Lecture Notes: Reading a Two-Helix Minibinder Interface, One Substitution at a Time

The target is a class II aldolase/adducin N-terminal domain-containing protein from Methanobacteriaceae; the sequence shown may be one domain of it. The binder is a 65-residue minibinder. Every structure and every outcome below is a computed prediction, and no experiment has confirmed any of them.

Target sequence: MNNEIIEDIVNTAHHIYDKDMIIGKAGNISIMDGDYIYITASGTDFKSLCYEDIIKVKIEDLSYTTNDDKKPSMETTLHTEIYKKRDDIKSVVHVHSPYATAFAFSNKRLIRLEGFGEITSEYIEEVDYYPPGSKKLADNASNMLKNEDAVLLKDHGVICVGKNIDEATLLCEYIEGIAKTQYITHVLNL
Starting design: SEEEKYELLDRFMSFFFEENEDDGTYTVSPKAREAIMAFARLVLGLTEEEVEAAIAAHRAELEAQ

Computed backbone of the complex, before any changes:
Amino acid sequence: MNNEIIEDIVNTAHHIYDKDMIIGKAGNISIMDGDYIYITASGTDFKSLCYEDIIKVKIEDLSYTTNDDKKPSMETTLHTEIYKKRDDIKSVVHVHSPYATAFAFSNKRLIRLEGFGEITSEYIEEVDYYPPGSKKLADNASNMLKNEDAVLLKDHGVICVGKNIDEATLLCEYIEGIAKTQYITHVLNL
Amino acid sequence: SEEEKYELLDRFMSFFFEENEDDGTYTVSPKAREAIMAFARLVLGLTEEEVEAAIAAHRAELEAQ
Repeated sequence: MNNEIIEDIVNTAHHIYDKDMIIGKAGNISIMDGDYIYITASGTDFKSLCYEDIIKVKIEDLSYTTNDDKKPSMETTLHTEIYKKRDDIKSVVHVHSPYATAFAFSNKRLIRLEGFGEITSEYIEEVDYYPPGSKKLADNASNMLKNEDAVLLKDHGVICVGKNIDEATLLCEYIEGIAKTQYITHVLNL
Repeated sequence: SEEEKYELLDRFMSFFFEENEDDGTYTVSPKAREAIMAFARLVLGLTEEEVEAAIAAHRAELEAQ
């Protein structure tokens, strides 16, 4: 049993909540371990998320077992498709951080700024809108994430990936930080 | 359209209301409130009064469930 993986997800969920990057029941976090992912259950609150809210899911067929009626995140397929297309990552973090999400609901593109590694592209890329939990969202987002470590989901939120959960989480924090900076700059130039 | 603006605002805001399990009330953090105001005013063109009313209405709807 991978109790360390579960603990990492639980602690990260609490950290993300404390940073106001997810409120309520909409976010999801996973860590890959071999043929499986450990992922947050659907309908769980990051503020109070506990060990029983983490579900082990087989990547190949999405099978899982629980002792209750909990189900893995409605975005489980999105997570597994990302892992299938990237062999260099071990964690996927999806949040609805307020400023980055506001960009996803707008016509403004989010400009990549200094402060997190090299600037490799001008903009944070954005996936077209697809219904949450849909196969189309999973396919299109995972395809874009082949060559990006963070994307915006139109009218939805943010997805970040990383070689471990800490790196994926730091990238989410970076995206929110540059989103707030660009909002402030926009206001100052009015 | 005007109705489409409020539908989009409600979808955006729906991510940021937190239930207080002790009494079933809902709150929005200061950071989330800033982002709601910024989005509604700059993207949707609503007035501050219209946004405050929309926040209150959304909260009331959640608390009535």

The starting design meets the target mainly through two helices. From helix 1, L8, F12, F15 and F16 lie against a target patch containing H96, P98, T101, A102 and F105, while R11 forms a salt bridge with target D155. Just after this helix, binder E18 hydrogen-bonds to target Y17 and also packs on Y17 and I23. From helix 2, K31 pairs with target E176, and E34 pairs with K180 and hydrogen-bonds to Y99. A35 sits on P98 and Y99, A38 on Y183, F39 on A102 and F105, L42 on Y183 and H186, and V43 on S106. One blemish is binder E21, which lies near target D45, a like charge.

Each candidate below is the current template plus the named substitutions. A candidate predicted to improve on the template replaces it; otherwise the template stands. Before reading past the substitutions, try to guess the result.

1. The first candidate is E34R/A35L, two neighbors on helix 2. It is predicted to be strongly harmful, so the template stays. In the template, E34 hydrogen-bonds to target Y99 and forms a salt bridge with K180, while A35 packs on P98 and Y99. The model does not settle the candidate's new contacts. A likely reason is charge: arginine at 34 would bring a positive group toward the positive K180. The share due to A35L cannot be separated.

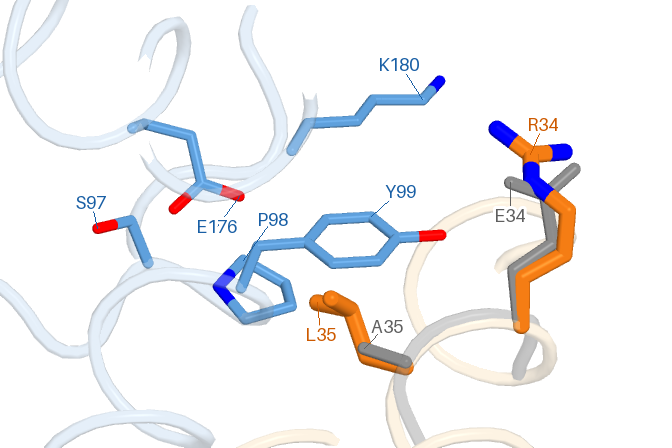
Close-up of E34R and A35L laid onto the earlier design's pose, with the old side chains in gray, the new ones in orange and target residues S97, P98, Y99, E176 and K180 in blue. In every panel, a dashed line is a polar contact in that particular model; a bond that most other predictions lack is treated as absent in the text.

2. Next comes E18G/A38L, pairing the first strand with helix 2. This candidate is predicted to destabilize the complex, though not as severely as the previous one, and the template is kept. E18 gives the template a hydrogen bond to target Y17 and packing on Y17 and I23; A38 packs on Y183. Glycine has no side chain with which to replace the E18 contacts, which may explain part of the loss. What leucine does at 38 remains unclear.

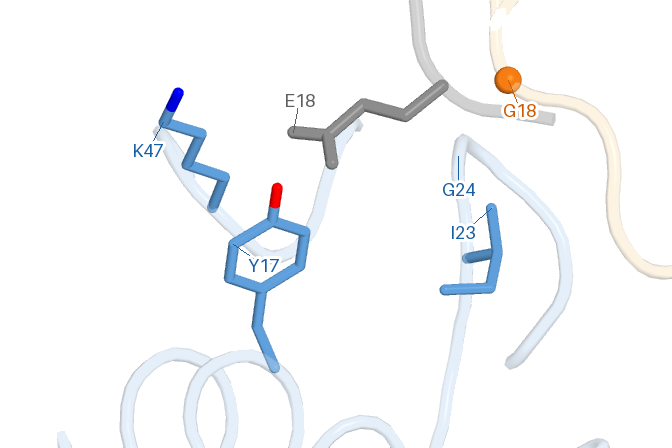
Close-up of E18G with target residues Y17, I23, G24 and K47.

3. F12W/A32F enlarges one side chain on each helix. The prediction is strongly harmful, and neither substitution is carried forward. F12 packs on target T101, A102 and F105, whereas A32 only grazes P98. Both replacements are bulkier, so crowding is a reasonable inference, but the candidate's interface is not predicted clearly enough to show where it would occur.

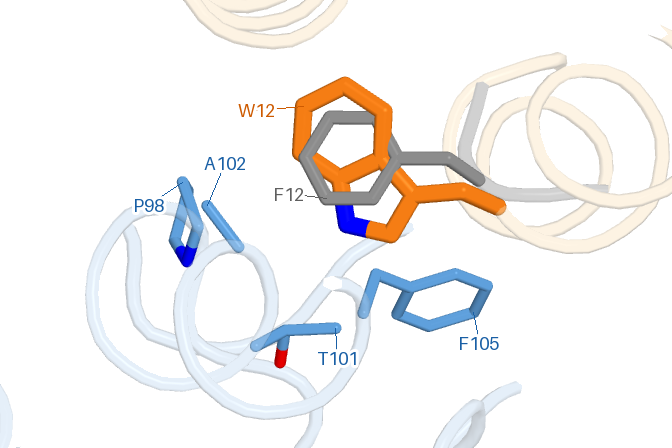
Close-up of F12W with target residues P98, T101, A102 and F105.

4. In F12L/F16M, two helix 1 phenylalanines become aliphatic or thioether side chains. Again the complex is predicted to be greatly destabilized, and the template holds. Before the change, F12 covers T101, A102 and F105, and F16 covers P98 and T101. The replacements are still hydrophobic, so the loss of two aromatic rings is the plainest candidate explanation. The two effects cannot be told apart.

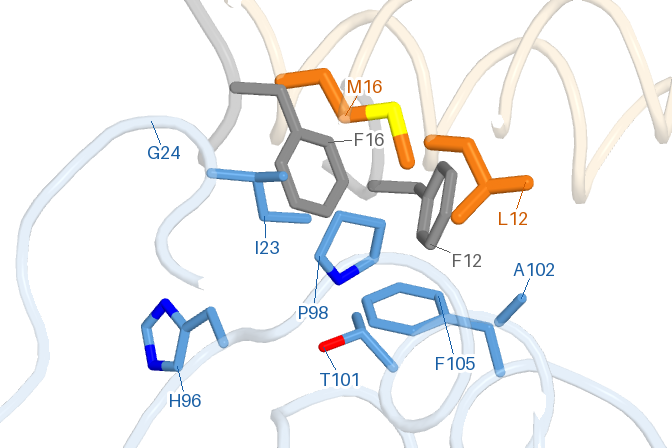
Close-up of F12L and F16M with target residues I23, G24, H96, P98, T101, A102 and F105.

5. R11Y/F12H changes adjacent residues of helix 1. Predicted to be strongly harmful, it leaves the template untouched. R11 supplies a salt bridge to target D155, and F12 its packing on T101, A102 and F105. Tyrosine lacks arginine's positive charge, and histidine is more polar than phenylalanine, so both original interactions may be weakened. No dependable new contacts are available to test that idea.

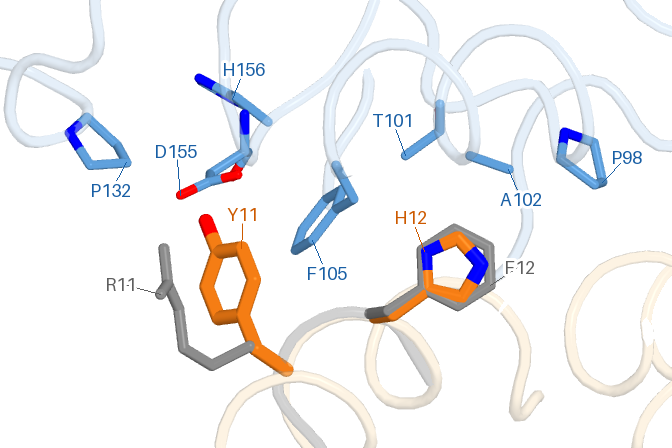
Close-up of R11Y and F12H laid onto the earlier design's pose, with target residues P98, T101, A102, F105, P132, D155 and H156.

6. K31A/A35L shortens one helix 2 side chain and lengthens another. A large destabilization is predicted, so K31 and A35 both remain. The template's K31 packs on target D20, P98, Y99 and E176 and forms a salt bridge with E176; A35 rests on P98 and Y99. Alanine can supply neither the reach nor the charge of lysine, a probable cost, although A35L may contribute as well.

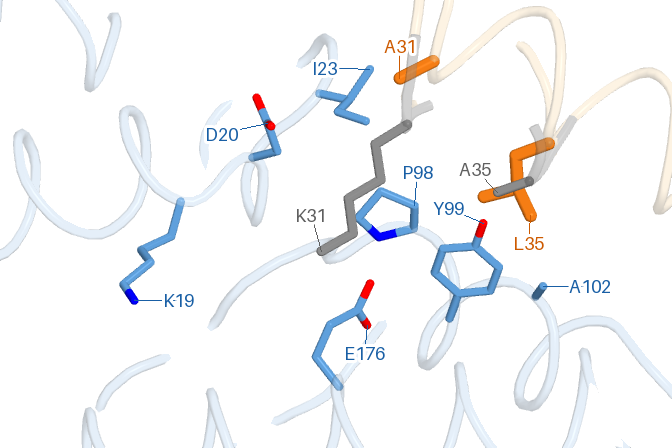
Close-up of K31A and A35L with target residues K19, D20, I23, P98, Y99, A102 and E176.

7. With E18R/A32S, a charge is reversed at the first strand and a small polar group is added on helix 2. The candidate is predicted to be far worse than the template, which is retained. E18 contacts target Y17 and I23, including a hydrogen bond to Y17, while A32 has only a marginal contact with P98. The reversal at 18 is the more drastic chemical change and may be the main problem, but the pair does not prove it.

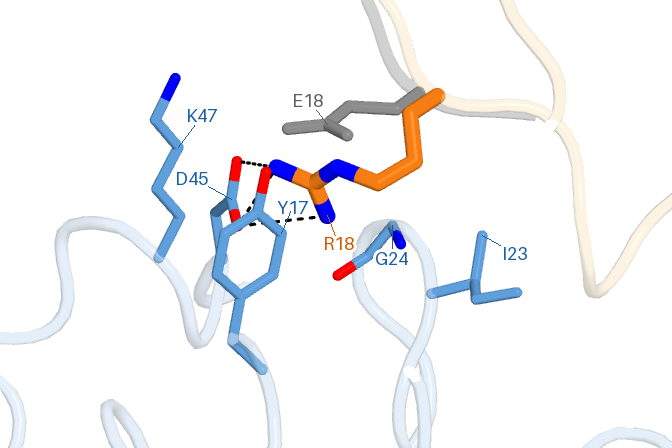
Close-up of E18R with target residues Y17, I23, G24, D45 and K47.

8. R11L/F12W replaces a charged residue with a hydrophobic one and enlarges its neighbor. It is predicted to be strongly harmful; the template does not change. Leucine cannot keep R11's salt bridge with target D155, which is the simplest inference here. Tryptophan takes over from a phenylalanine that packs on T101, A102 and F105, and its own placement is uncertain.

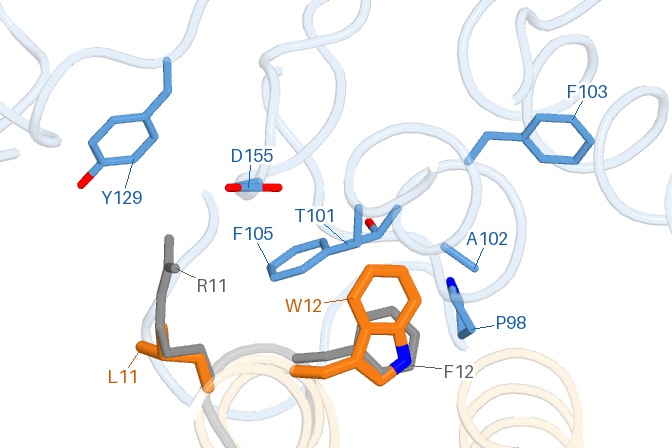
Close-up of R11L and F12W laid onto the earlier design's pose, with target residues P98, T101, A102, F103, F105, Y129 and D155.

9. The candidate R11I/F16M also works on helix 1. Here too the predicted effect is a large destabilization, and the template goes on as before. Isoleucine is uncharged, so the pairing of R11 with target D155 is lost, while methionine replaces the ring that F16 lays on P98 and T101. Either loss could matter, and this candidate cannot rank them.

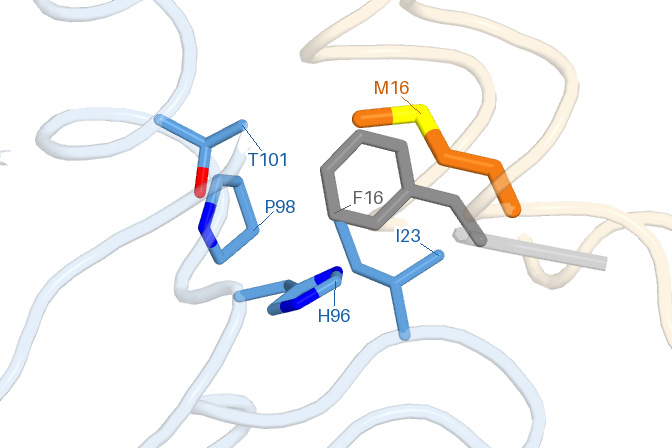
Close-up of F16M with target residues I23, H96, P98 and T101.

10. F16I/A35V touches both helices where they meet target P98. The outcome is predicted to be strongly harmful, so F16 and A35 stay. F16 packs on P98 and T101; A35 packs on P98 and Y99. Isoleucine removes an aromatic ring and valine adds bulk to a small position, so a poorer fit around P98 is plausible. The modelled interface is too uncertain to confirm it.

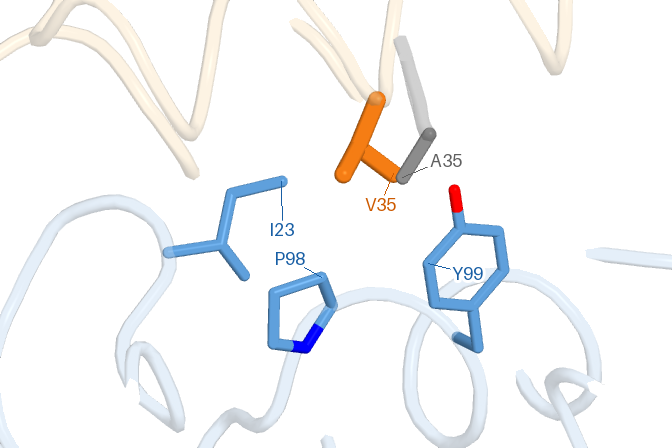
Close-up of A35V with target residues I23, P98 and Y99.

11. K31S/A35L gives helix 2 a short polar residue at 31 and a larger hydrophobic one at 35. It is predicted to destabilize the complex by a wide margin, and the template survives. K31 begins with a salt bridge to target E176 and packing on D20, P98, Y99 and E176. Serine is short and uncharged, so it probably cannot cover that ground. A35L, beside P98 and Y99, remains a second suspect.

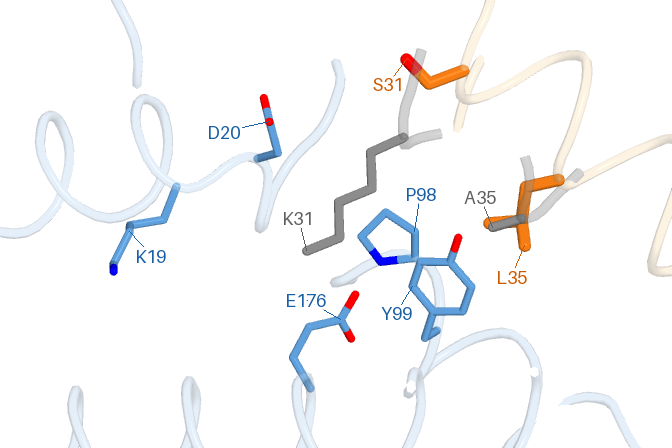
Close-up of K31S and A35L with target residues K19, D20, P98, Y99 and E176.

12. A35L/L42T keeps to helix 2, one position near its start and one farther along. The candidate is predicted to be strongly harmful and is not adopted. A35 lies on target P98 and Y99; L42 packs on Y183 and H186. Leucine's extra size at 35 may be poorly accommodated. Threonine at 42 is smaller and more polar than leucine, but its separate effect is unknown.

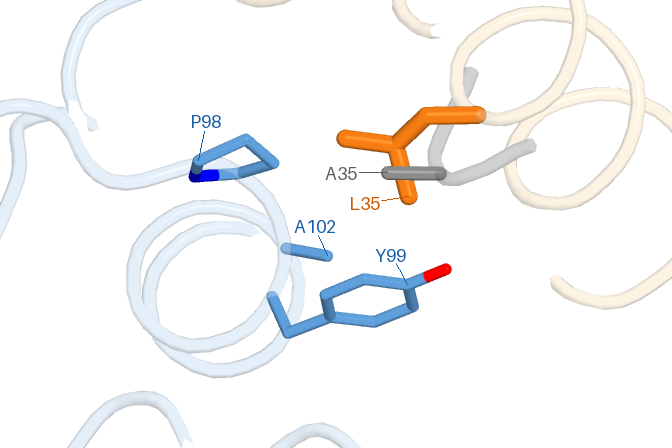
Close-up of A35L with target residues P98, Y99 and A102.

13. L8W/K31R enlarges a helix 1 residue and exchanges one positive side chain for another on helix 2. It is predicted to be far worse, leaving the template in place. L8 packs on target F105, and K31 pairs with E176. Since arginine keeps the positive charge, charge alone does not explain the result. Tryptophan's bulk at 8 is one possibility, but the contacts do not decide the matter.

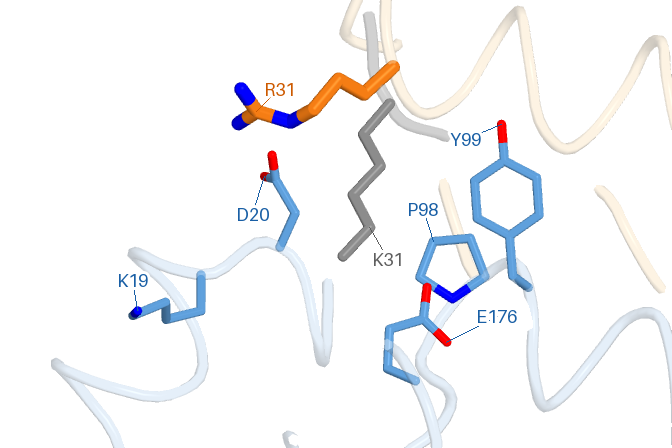
Close-up of K31R laid onto the earlier design's pose, with target residues K19, D20, P98, Y99 and E176.

14. R11Y/F17H changes helix 1 and the loop just after it. A strongly harmful effect is predicted, and the template is unchanged. R11 holds the salt bridge with target D155, while F17 makes only slight contact with I23. Losing the positive charge at 11 is the clearer chemical cost. Little can be said about F17H, because its original contact is so small.

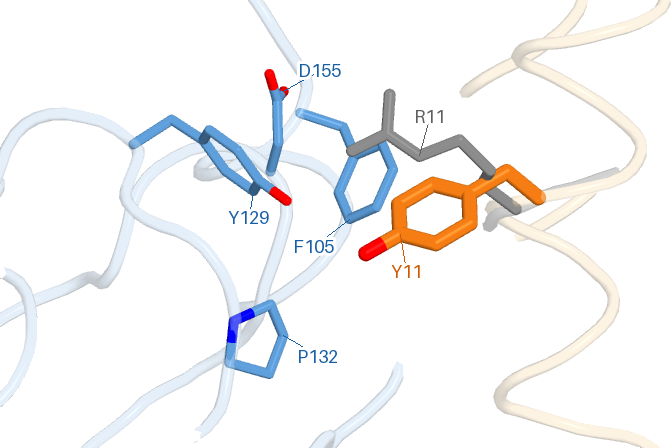
Close-up of R11Y with target residues F105, Y129, P132 and D155.

15. F12D/A35T introduces a negative charge on helix 1 and a polar, slightly larger residue on helix 2. The complex is predicted to be strongly destabilized, so neither change is kept. F12 sits against target T101, A102 and F105, including the aromatic ring of F105. A charged aspartate is a poor substitute for a hydrophobic side chain there, which probably accounts for some of the damage. A35T may add to it.

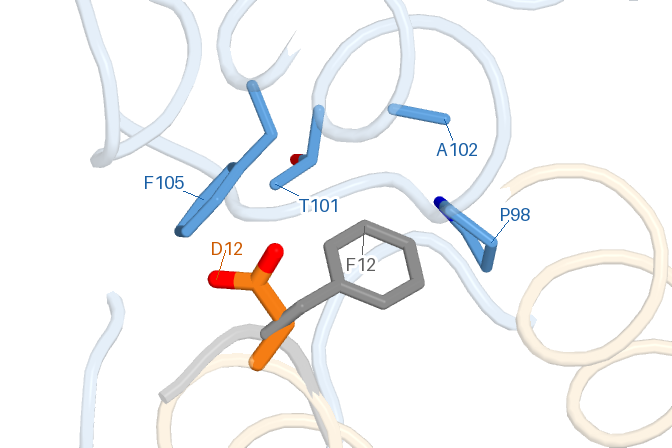
Close-up of F12D laid onto the earlier design's pose, with target residues P98, T101, A102 and F105.

16. L42E/V43G alters two adjacent residues toward the end of helix 2. This candidate is predicted to be helpful, a clear gain, and becomes the new template with both substitutions. L42 packs on target Y183 and H186; E42 still packs on Y183 and now hydrogen-bonds to H186. V43 loses its packing on S106, as G43 has no steady target contact. The polar partnership with H186 may outweigh that loss, though the pair shares the credit.

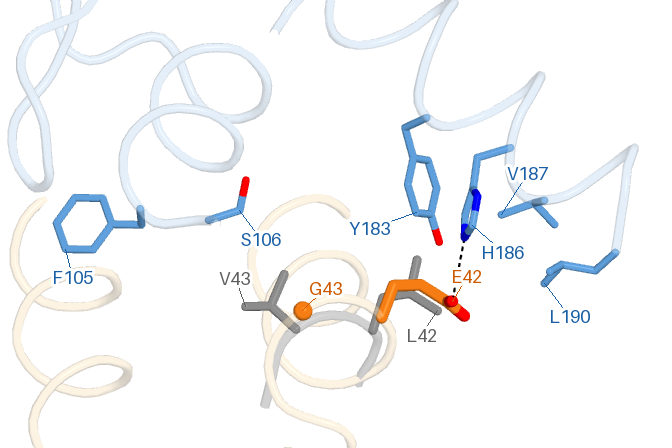
Close-up of L42E and V43G with target residues F105, S106, Y183, H186, V187 and L190.

17. T27S/E42V starts from the new template, changing the second strand and position 42. It is predicted to be harmful, to a moderate rather than a large degree, so T27 and E42 remain. V42 keeps the packing on target Y183 but loses the hydrogen bond to H186, as expected of a nonpolar side chain. Neither T27 nor S27 has a steady target contact, so the visible interface change lies at 42, although the two substitutions are not tested apart.

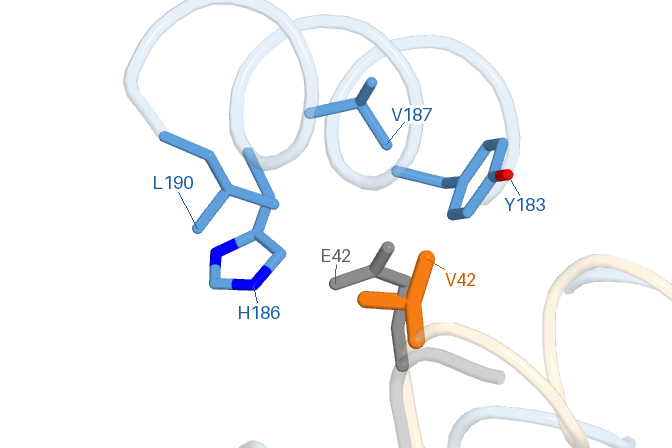
Close-up of E42V with target residues Y183, H186, V187 and L190.

18. K31Y/F39L changes two helix 2 positions. It is predicted to be very helpful, and both substitutions enter the template alongside L42E/V43G. In the preceding template K31 packs only on target D20; Y31 packs on D20, P98, Y99, E176 and K180 and hydrogen-bonds to E176. L39 keeps the F39 contacts with A102, F105 and S106. Elsewhere, F15 gains packing on T101, F16 loses it, and E18 no longer lies near the like-charged D45. Tyrosine's broad aromatic surface may explain much of the gain, but F39L cannot be excluded as a contributor.

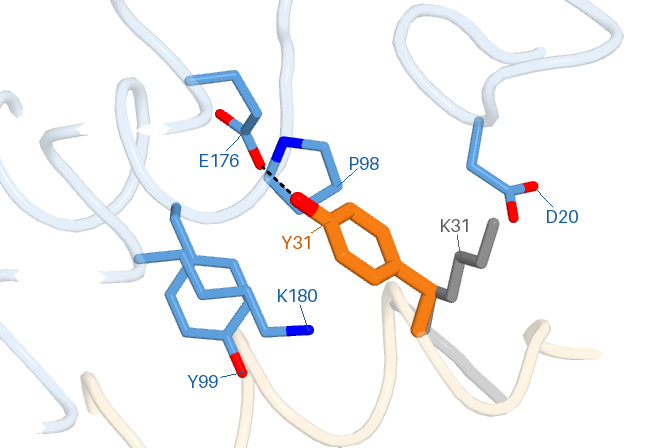
Close-up of K31Y with target residues D20, P98, Y99, E176 and K180.

The best design overall is this last template, which carries K31Y, F39L, L42E and V43G and is predicted to be far better than the starting design.

Final design: SEEEKYELLDRFMSFFFEENEDDGTYTVSPYAREAIMALAREGLGLTEEEVEAAIAAHRAELEAQ

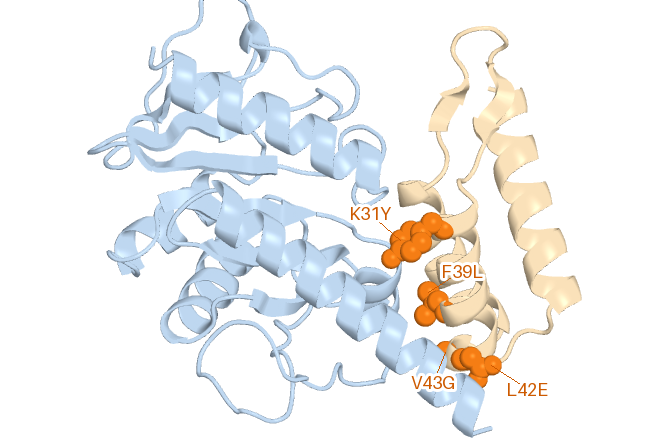
The whole final complex, with the target in pale blue, the binder in pale orange and the side chains that differ from the start as orange spheres.

What does this target want from a binder? The predictions favor a hydrophobic, largely aromatic helix 1. In the final model, L8, F12, F15 and F16 face the patch around P98, T101, A102 and F105. Tryptophan, leucine, histidine and aspartate at 12 all appear in strongly harmful candidates, as do methionine and isoleucine at 16. Phenylalanine is therefore the safer choice at both, although every one of those tests includes a second substitution. R11 also deserves caution: tyrosine, leucine and isoleucine all remove its positive charge near D155, and all appear in poor candidates. Yet the final model lists no R11 contact, so the value of that salt bridge is unsettled.

On helix 2, position 31 is predicted to suit a tyrosine that can spread over P98, Y99 and K180 while hydrogen-bonding to E176. Alanine, serine and arginine there all come with harmful outcomes, again in pairs. Position 35 is best kept small: leucine, valine and threonine are all larger than alanine, and none appears in a successful candidate. Position 39 tolerates leucine in the best design, where it still covers A102, F105 and S106.

Polar residues matter around the edges. Glutamate at 34 suits K180 and Y99, and glutamate at 18 reaches Y17 and, in the final model, K47; reversing either charge is a change to avoid. At 42, glutamate offers H186 a hydrogen bond, and its replacement by valine accompanies a predicted loss. Glycine at 43 is compatible with the best design, but its own effect is unknown. In short, the predictions favor aromatic packing on the central patch, small size at 35 and well-matched polar groups around it.